Target, a DUF6881 domain-containing protein from Bacillota: MKEYIKLFWNHKLDKEPKVILYEVDVDNERLVSRAIDVYFDRSTNNVENFYAEVLEIAPIPKVEELNKGIWGTEIRACLIDKEEFDKTWINLIYDGTMM

Starting antibody Fv: VH: QVQLVQSGAEVKKPGASVKVSCETSGYDFQNGAVSWVRQAPGHGLEWMGWIRTGKGHANYAQKLQGRVTMTTDTSTSTAYMELRSLRSDDTAVYYCARRDSKSPRKYYWGQGTLVTVSS VL: DIQMTQSPSSVSASVGDRVTITCRASQGIYENLAWFQHKPGKAPKLLIYAASKLDSGVPSRFSGSGSGTDFTLTISSLQPEDFATYYCQQFLLRTLTFGQGTRLEIK

Co-folded model of the target and the binder:
């Protein structure tokens, strides 16, 4: 089962993504299978082999926990559907909210 | 099977640059990332950044922004880390590392490259 | 960057001892923490991921606990091969930070 999470990251760093879209494999320890980094200019970067591209394994919490600030108060999140994730993945531009 | 072979030790003066190479064999180079980690004598491991081998996109540790550049050469399956404006506290063993694309709990590390910065 | 502070900086212990090493994050990181063992001349070895989950092939005498900001690595009965430096590592939002390390020495 897959779950799709949009994460809003409130920061002032111009080289880090403002929004991150996660494809979460709920049946595999809530590990990320794909991710999309969304930058301030709405350009995107697809992350296909998430754990092959980093040194550590870290599951993604449920949206309700993220919104309680377990990753800090600069983070908000919501669920999205697969269609929104796949559209962004294919189009390489993000047309959603940036809040 | 998978091997990461790094370039040899270097001695540099303050203000110079160093470029360390990390050649990958036995692995599809374009389907992952290479992380760079260093350890100064008497200190702990410090993550420097990572680069996606296929796309060439890099993320750097905040305190190294502006001094480090990571690149790749897919034709030779090699990743590079260049550190500029060297200081004596950049003396360290520099490691490249990556995860297996098929077995994400497996880690591969290079043998380390000693960079000595002395006046 | 998120700062990771380990305690103690070093510990002297005997074979068979129970050893506890702590790690504190400068902000909440949930369970986004790993523990590594590092011996001179060898690459670091992953022991614990997601704060408490034992990596494949790691002896059951190793355990991890904690969430949020305070984390603990425990070795329940120290063996000769466990003398090493231990690092915690966080991964939150595309960056990594290591703790400064805890050197575990034979008494």

The site combines a long target loop, roughly N49 to P61, with strand residues such as W9, D37 and I75 and a second loop carrying I70 and W71. The heavy chain starts against Y51 to I57, while the light chain covers W9, W71 and their neighbors. Antibody residues are marked heavy or light and numbered sequentially along each chain; residues without a chain label belong to the target. All structures and binding changes here are model predictions, not experimental observations.

## Mutant 1: heavy W50K and R99L, light E31V and R94K

Together, these mutations are predicted to boost binding over the start. In CDR-H2, heavy W50 only grazes E53, whereas lysine packs against it and hydrogen bonds to its backbone. In CDR-H3, heavy L99 keeps arginine's packing on Y51 and L55 but gives up I57 and the backbone hydrogen bonds. In CDR-L1, light V31 finds P59, a nonpolar partner, where glutamate had no lasting contact. In CDR-L3, light K94 preserves the D37 salt bridge and adds packing on W9, E16 and P17.

Heavy K55 loses its hydrogen bond to N46. No single mutation can take the credit, and all four carry forward.

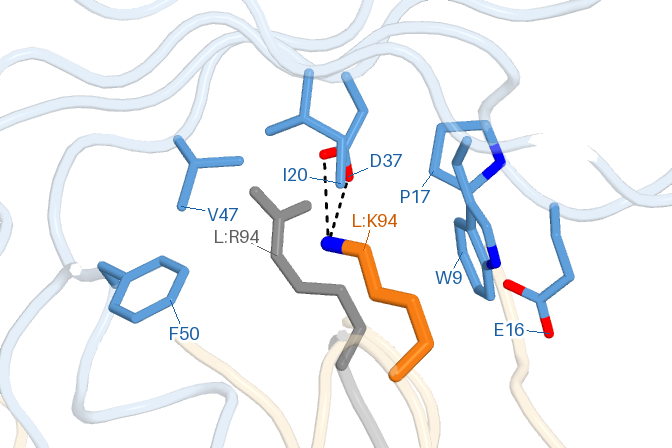
Light R94K near W9, E16, P17 and D37, with the old side chain gray, the new one orange and target residues blue. Dashes in these pictures mark polar contacts in a single prediction; the text follows the consensus of the predictions, so the two can differ.

## Mutant 2: heavy P104T, light L93K

This pair is computed to be strongly unfavorable, and the model cannot place the antibody reliably. Heavy P104 in CDR-H3 had packed on Y51, and light L93 in CDR-L3 on W9, W71 and I75. Putting a charge in that hydrophobic cluster is a plausible cause, though losing proline may also loosen CDR-H3. Neither mutation is kept.

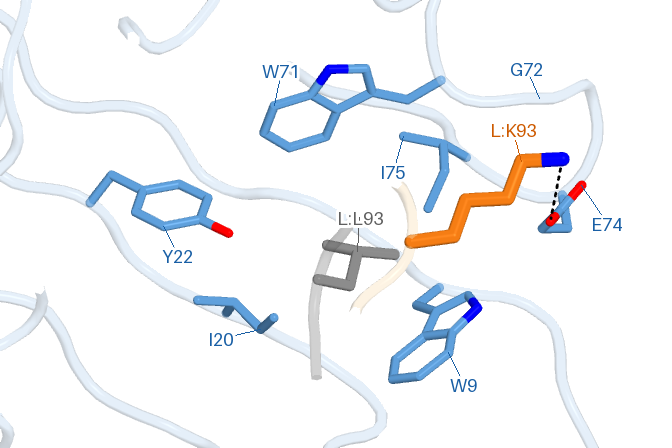
Light L93K among W9, W71 and I75.

## Mutant 3: heavy R105Y, light K94R

The combination is computed to be favorable and becomes the best design so far. Heavy R105 in CDR-H3 was by now just brushing E29 and I57; tyrosine rests against I57. The restored light R94 bridges to both D37 and E56, hydrogen bonds to E56 through the backbone, and packs on W9, P17 and V54. Arginine's broad charged group may span these acids better than lysine can, but the mutations are not tested apart.

Elsewhere, light A50 gains contact with A58, while heavy K50 loses its E53 hydrogen bond, and heavy P104 and light L96 lose packing.

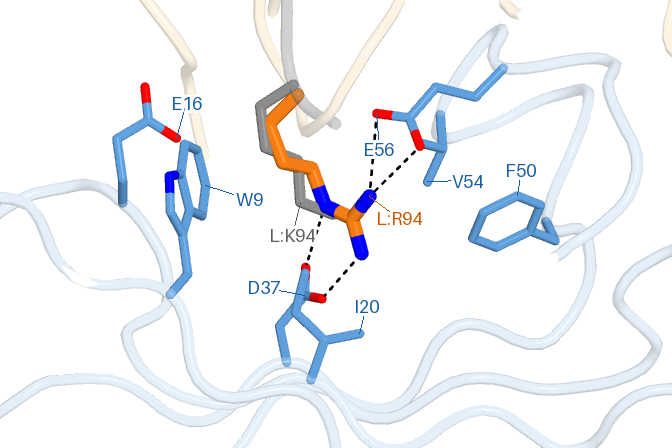
Light K94R with W9, D37, V54 and E56.

## Mutant 4: light Q27H

Predicted binding is essentially unchanged. This CDR-L1 position trades glutamine's hydrogen bond to the W71 backbone for histidine's to E74, apparently an even exchange. Glutamine stays.

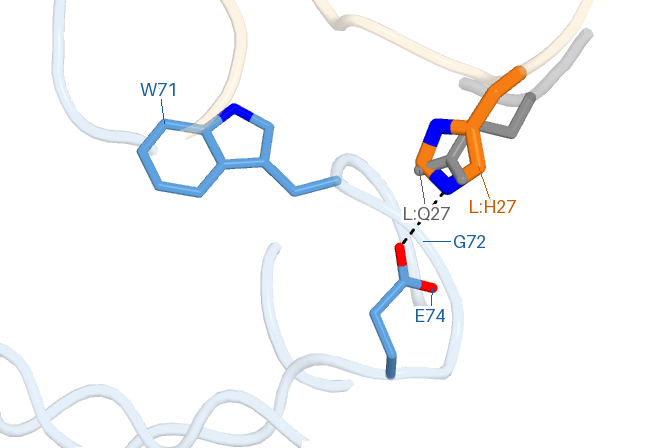
Light Q27H beside W71, G72 and E74.

## Mutant 5: light Y30M

This mutation is predicted to diminish binding sharply and is dropped. Light Y30 in CDR-L1 lies against P59, P61, I70 and W71, and its backbone hydrogen bonds to that of I70. With methionine, no dependable complex emerges. Flat aromatic rings pack well against proline and tryptophan, and a flexible chain probably cannot supply the same surface.

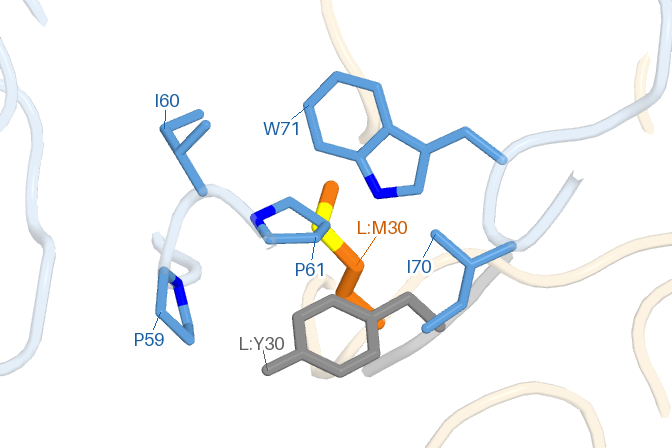
Light Y30M, overlaid on the earlier design's pose, near P59, P61, I70 and W71.

## Mutant 6: heavy A33I, light Y30M

The pair is computed to be very unfavorable, with an uncertain binding position, and is discarded. Heavy A33 in CDR-H1 had packed on E53 and made a backbone-to-backbone hydrogen bond with A52. Isoleucine might crowd that close approach, but light Y30M is damaging enough alone that heavy A33I cannot be judged.

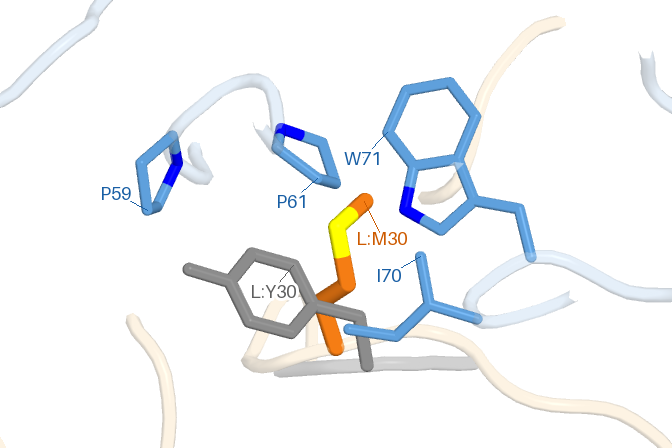
Light Y30M, laid onto the earlier design's pose, with P59, P61, I70 and W71.

## Mutant 7: heavy S101L, light N32R

These mutations are predicted to diminish binding greatly, and both are left behind. Heavy S101 in CDR-H3 had sat against A52, and light N32 in CDR-L1 had lightly touched A58 and W71. Both replacements are larger, so crowding is possible, but without a trustworthy structure the cause stays open.

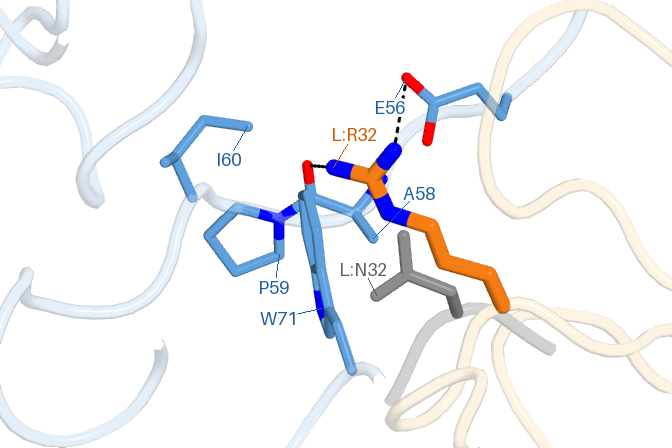
Light N32R near A58, P59 and W71.

## Mutant 8: light L93K and R94H

Changing these CDR-L3 neighbors is computed to be highly unfavorable, and the model settles on no clear arrangement. Lysine again replaces the leucine facing W9, W71 and I75. Histidine, shorter than arginine and mostly neutral, is also unlikely to maintain the salt bridges to D37 and E56. Either could explain the result, and neither is retained.

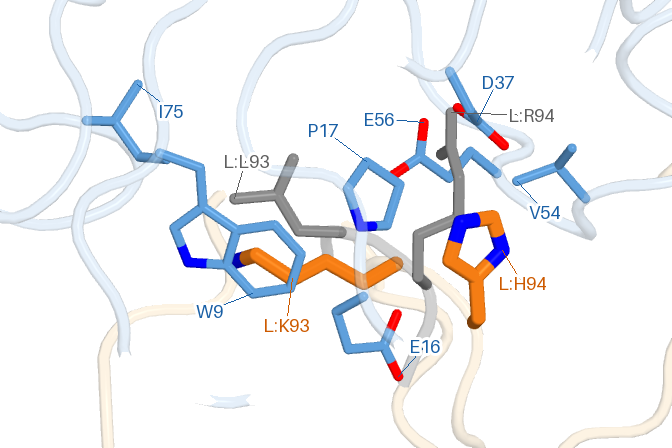
Light L93K and R94H with W9, D37, E56 and I75.

## Mutant 9: heavy Y105D, light K53L

This mutant is predicted to diminish binding, so the best design so far stands. Heavy Y105 had packed on I57, and light K53 in CDR-L2 had formed a salt bridge with E29. Neither replacement keeps a steady contact. Aspartate is a poor partner for isoleucine, and leucine cannot pair with a charge, so both losses may contribute.

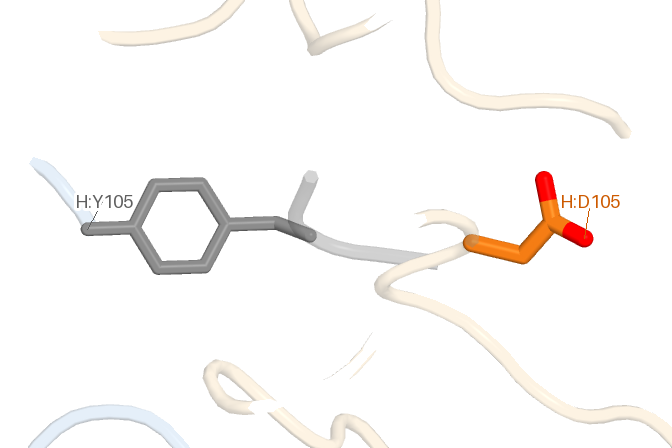
Heavy Y105D, with the old binder laid onto the new pose and no target residue close enough to be drawn.

## Mutant 10: heavy Y105L, light Y30S

The pair is computed to be markedly unfavorable and is not adopted. Heavy L105 still packs on I57. Light S30, however, touches only I70, losing P59, P61, W71 and the backbone hydrogen bond. The missing light-chain ring is the likelier cause, in line with light Y30M.

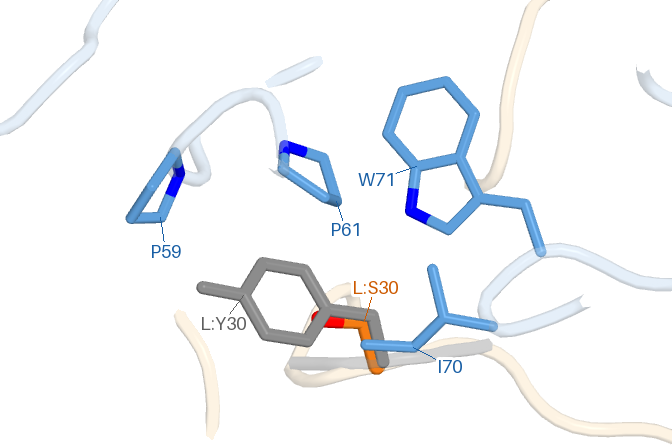
Light Y30S facing P59, P61, I70 and W71.

## Mutant 11: light L93D

Aspartate is predicted to diminish binding severely, leaving the complex poorly defined, so leucine stays. This mutant isolates the position facing W9, W71 and I75. Together with the lysine-containing mutants, it suggests that this hydrophobic patch resists a charge of either sign.

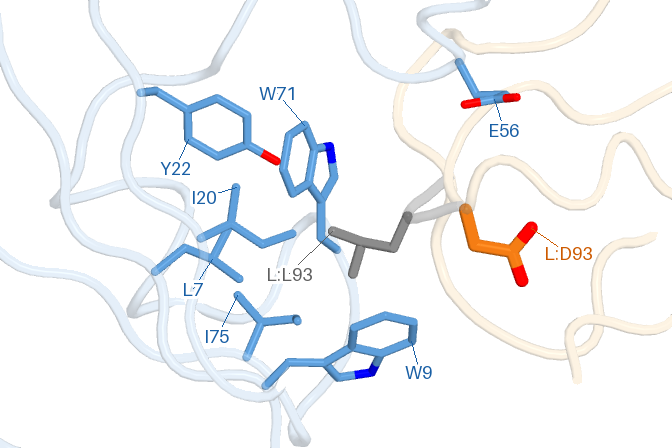
Light L93D surrounded by L7, W9, I20, Y22, W71 and I75.

## Mutant 12: light F91Y

This mutation is predicted to boost binding and carries forward. Light F91 in CDR-L3 packs on E56, I57 and A58. Tyrosine retains the E56 and I57 packing and hydrogen bonds to the I57 backbone, so the likely gain is an added hydroxyl that finds a partner without sacrificing the ring.

Packing on A58 slips, both here and at light A50, while heavy K50 reaches L55 and heavy K55 gains a salt bridge with E53.

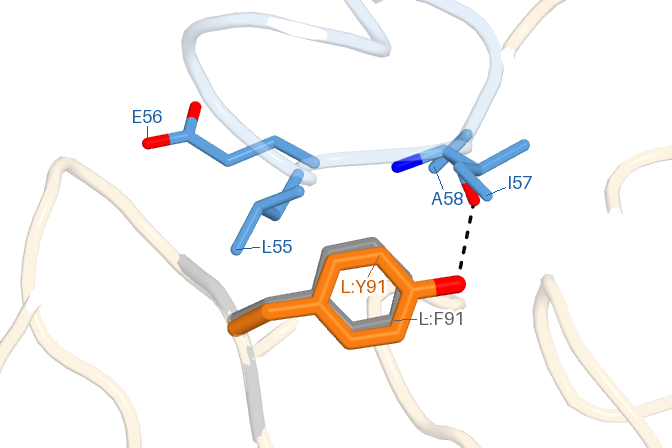
Light F91Y alongside L55, E56, I57 and A58.

## Mutant 13: light Y30L

Leucine is computed to be strongly unfavorable, gives no convincing placement and is set aside. Like methionine, it is hydrophobic, yet it apparently cannot replace tyrosine against P59, P61, I70 and W71. Ring shape and reach seem to matter, although no other aromatic is tested.

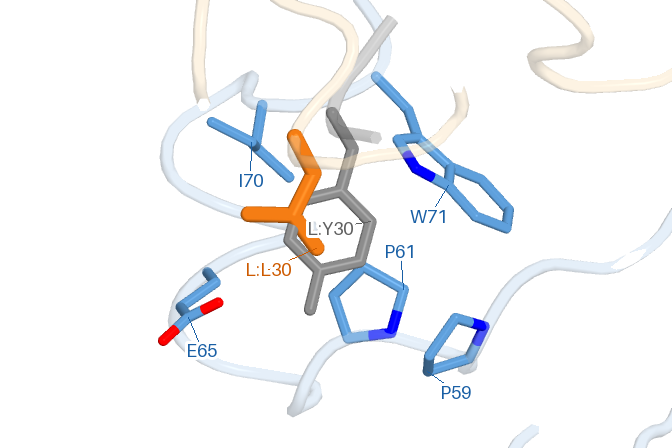
Light Y30L near P59, P61, I70 and W71.

## Mutant 14: heavy Y107K, light R94F

These mutations are predicted to diminish binding substantially, and neither is kept. Heavy Y107 in CDR-H3 had only skimmed L55, and lysine makes no stable contact. Light F94 packs on W9, P17, I20 and D37, but loses the D37 and E56 salt bridges and the backbone hydrogen bond.

Heavy P104 regains Y51, while heavy K50 loses V54 and heavy K55 loses its bonds to N46 and E53. Packing probably cannot replace charge pairing at light position 94, though this pair does not isolate it.

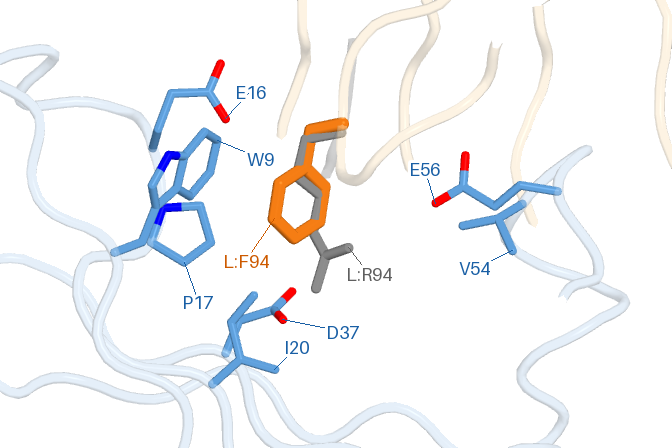
Light R94F with W9, P17, I20, D37 and E56.

## Mutant 15: heavy L99Y

Tyrosine is computed to be favorable and is kept. Heavy L99 was packing on L55 and I57; tyrosine covers Y51, L55 and E56 and hydrogen bonds to the I57 backbone. It seems to combine nonpolar packing, as leucine offered, with backbone bonding, as the original arginine did.

Neighboring contacts shift too. Heavy D100 meets A52, and heavy S101 leaves A52 for I57 and a backbone hydrogen bond with Y51. Heavy K50 loses L55, and heavy Y105 loses I57.

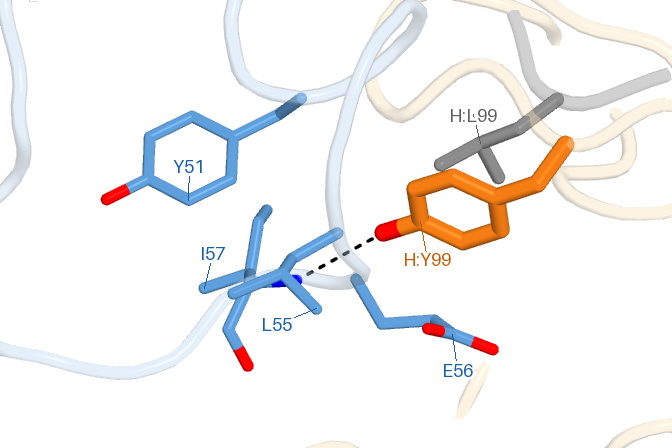
Heavy L99Y against Y51, L55, E56 and I57.

## What the predictions favor

Mutant 15 is the best design overall, with a confidently modelled interface and much stronger predicted binding than the start. It carries heavy W50K, R99Y and R105Y, and light E31V and F91Y.

Final design: VH: QVQLVQSGAEVKKPGASVKVSCETSGYDFQNGAVSWVRQAPGHGLEWMGKIRTGKGHANYAQKLQGRVTMTTDTSTSTAYMELRSLRSDDTAVYYCARYDSKSPYKYYWGQGTLVTVSS VL: DIQMTQSPSSVSASVGDRVTITCRASQGIYVNLAWFQHKPGKAPKLLIYAASKLDSGVPSRFSGSGSGTDFTLTISSLQPEDFATYYCQQYLLRTLTFGQGTRLEIK

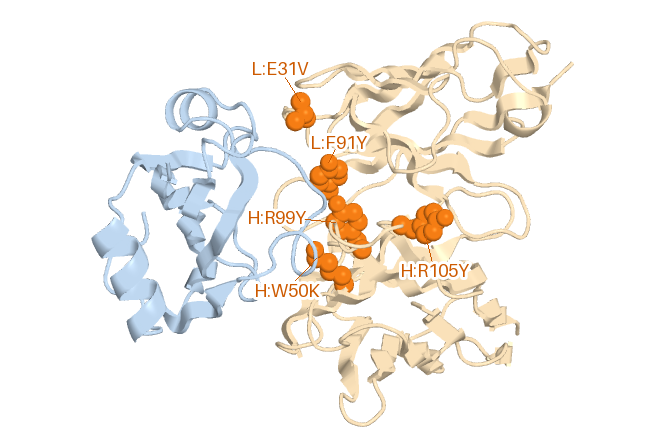
The final complex, target pale blue and binder pale orange, with side chains that differ from the start as orange spheres.

The predictions favor tyrosines at heavy 99 and light 91, packing along L55 and E56 and hydrogen bonding to the I57 backbone. They also favor a tyrosine at light 30 against P59, P61 and I70, and a leucine at light 93 against W9, W71 and I75. Positive side chains suit the acidic residues: light R94 and heavy R52 pair with D37, heavy K55 with E53, and light K53 with E29, though none is tested alone.

The clearest things to avoid are a nonaromatic residue at light 30 and a charge at light 93. With less certainty, the predictions also argue against removing the positive charge at light 94 or 53, and against enlarging heavy S101 and light N32 together.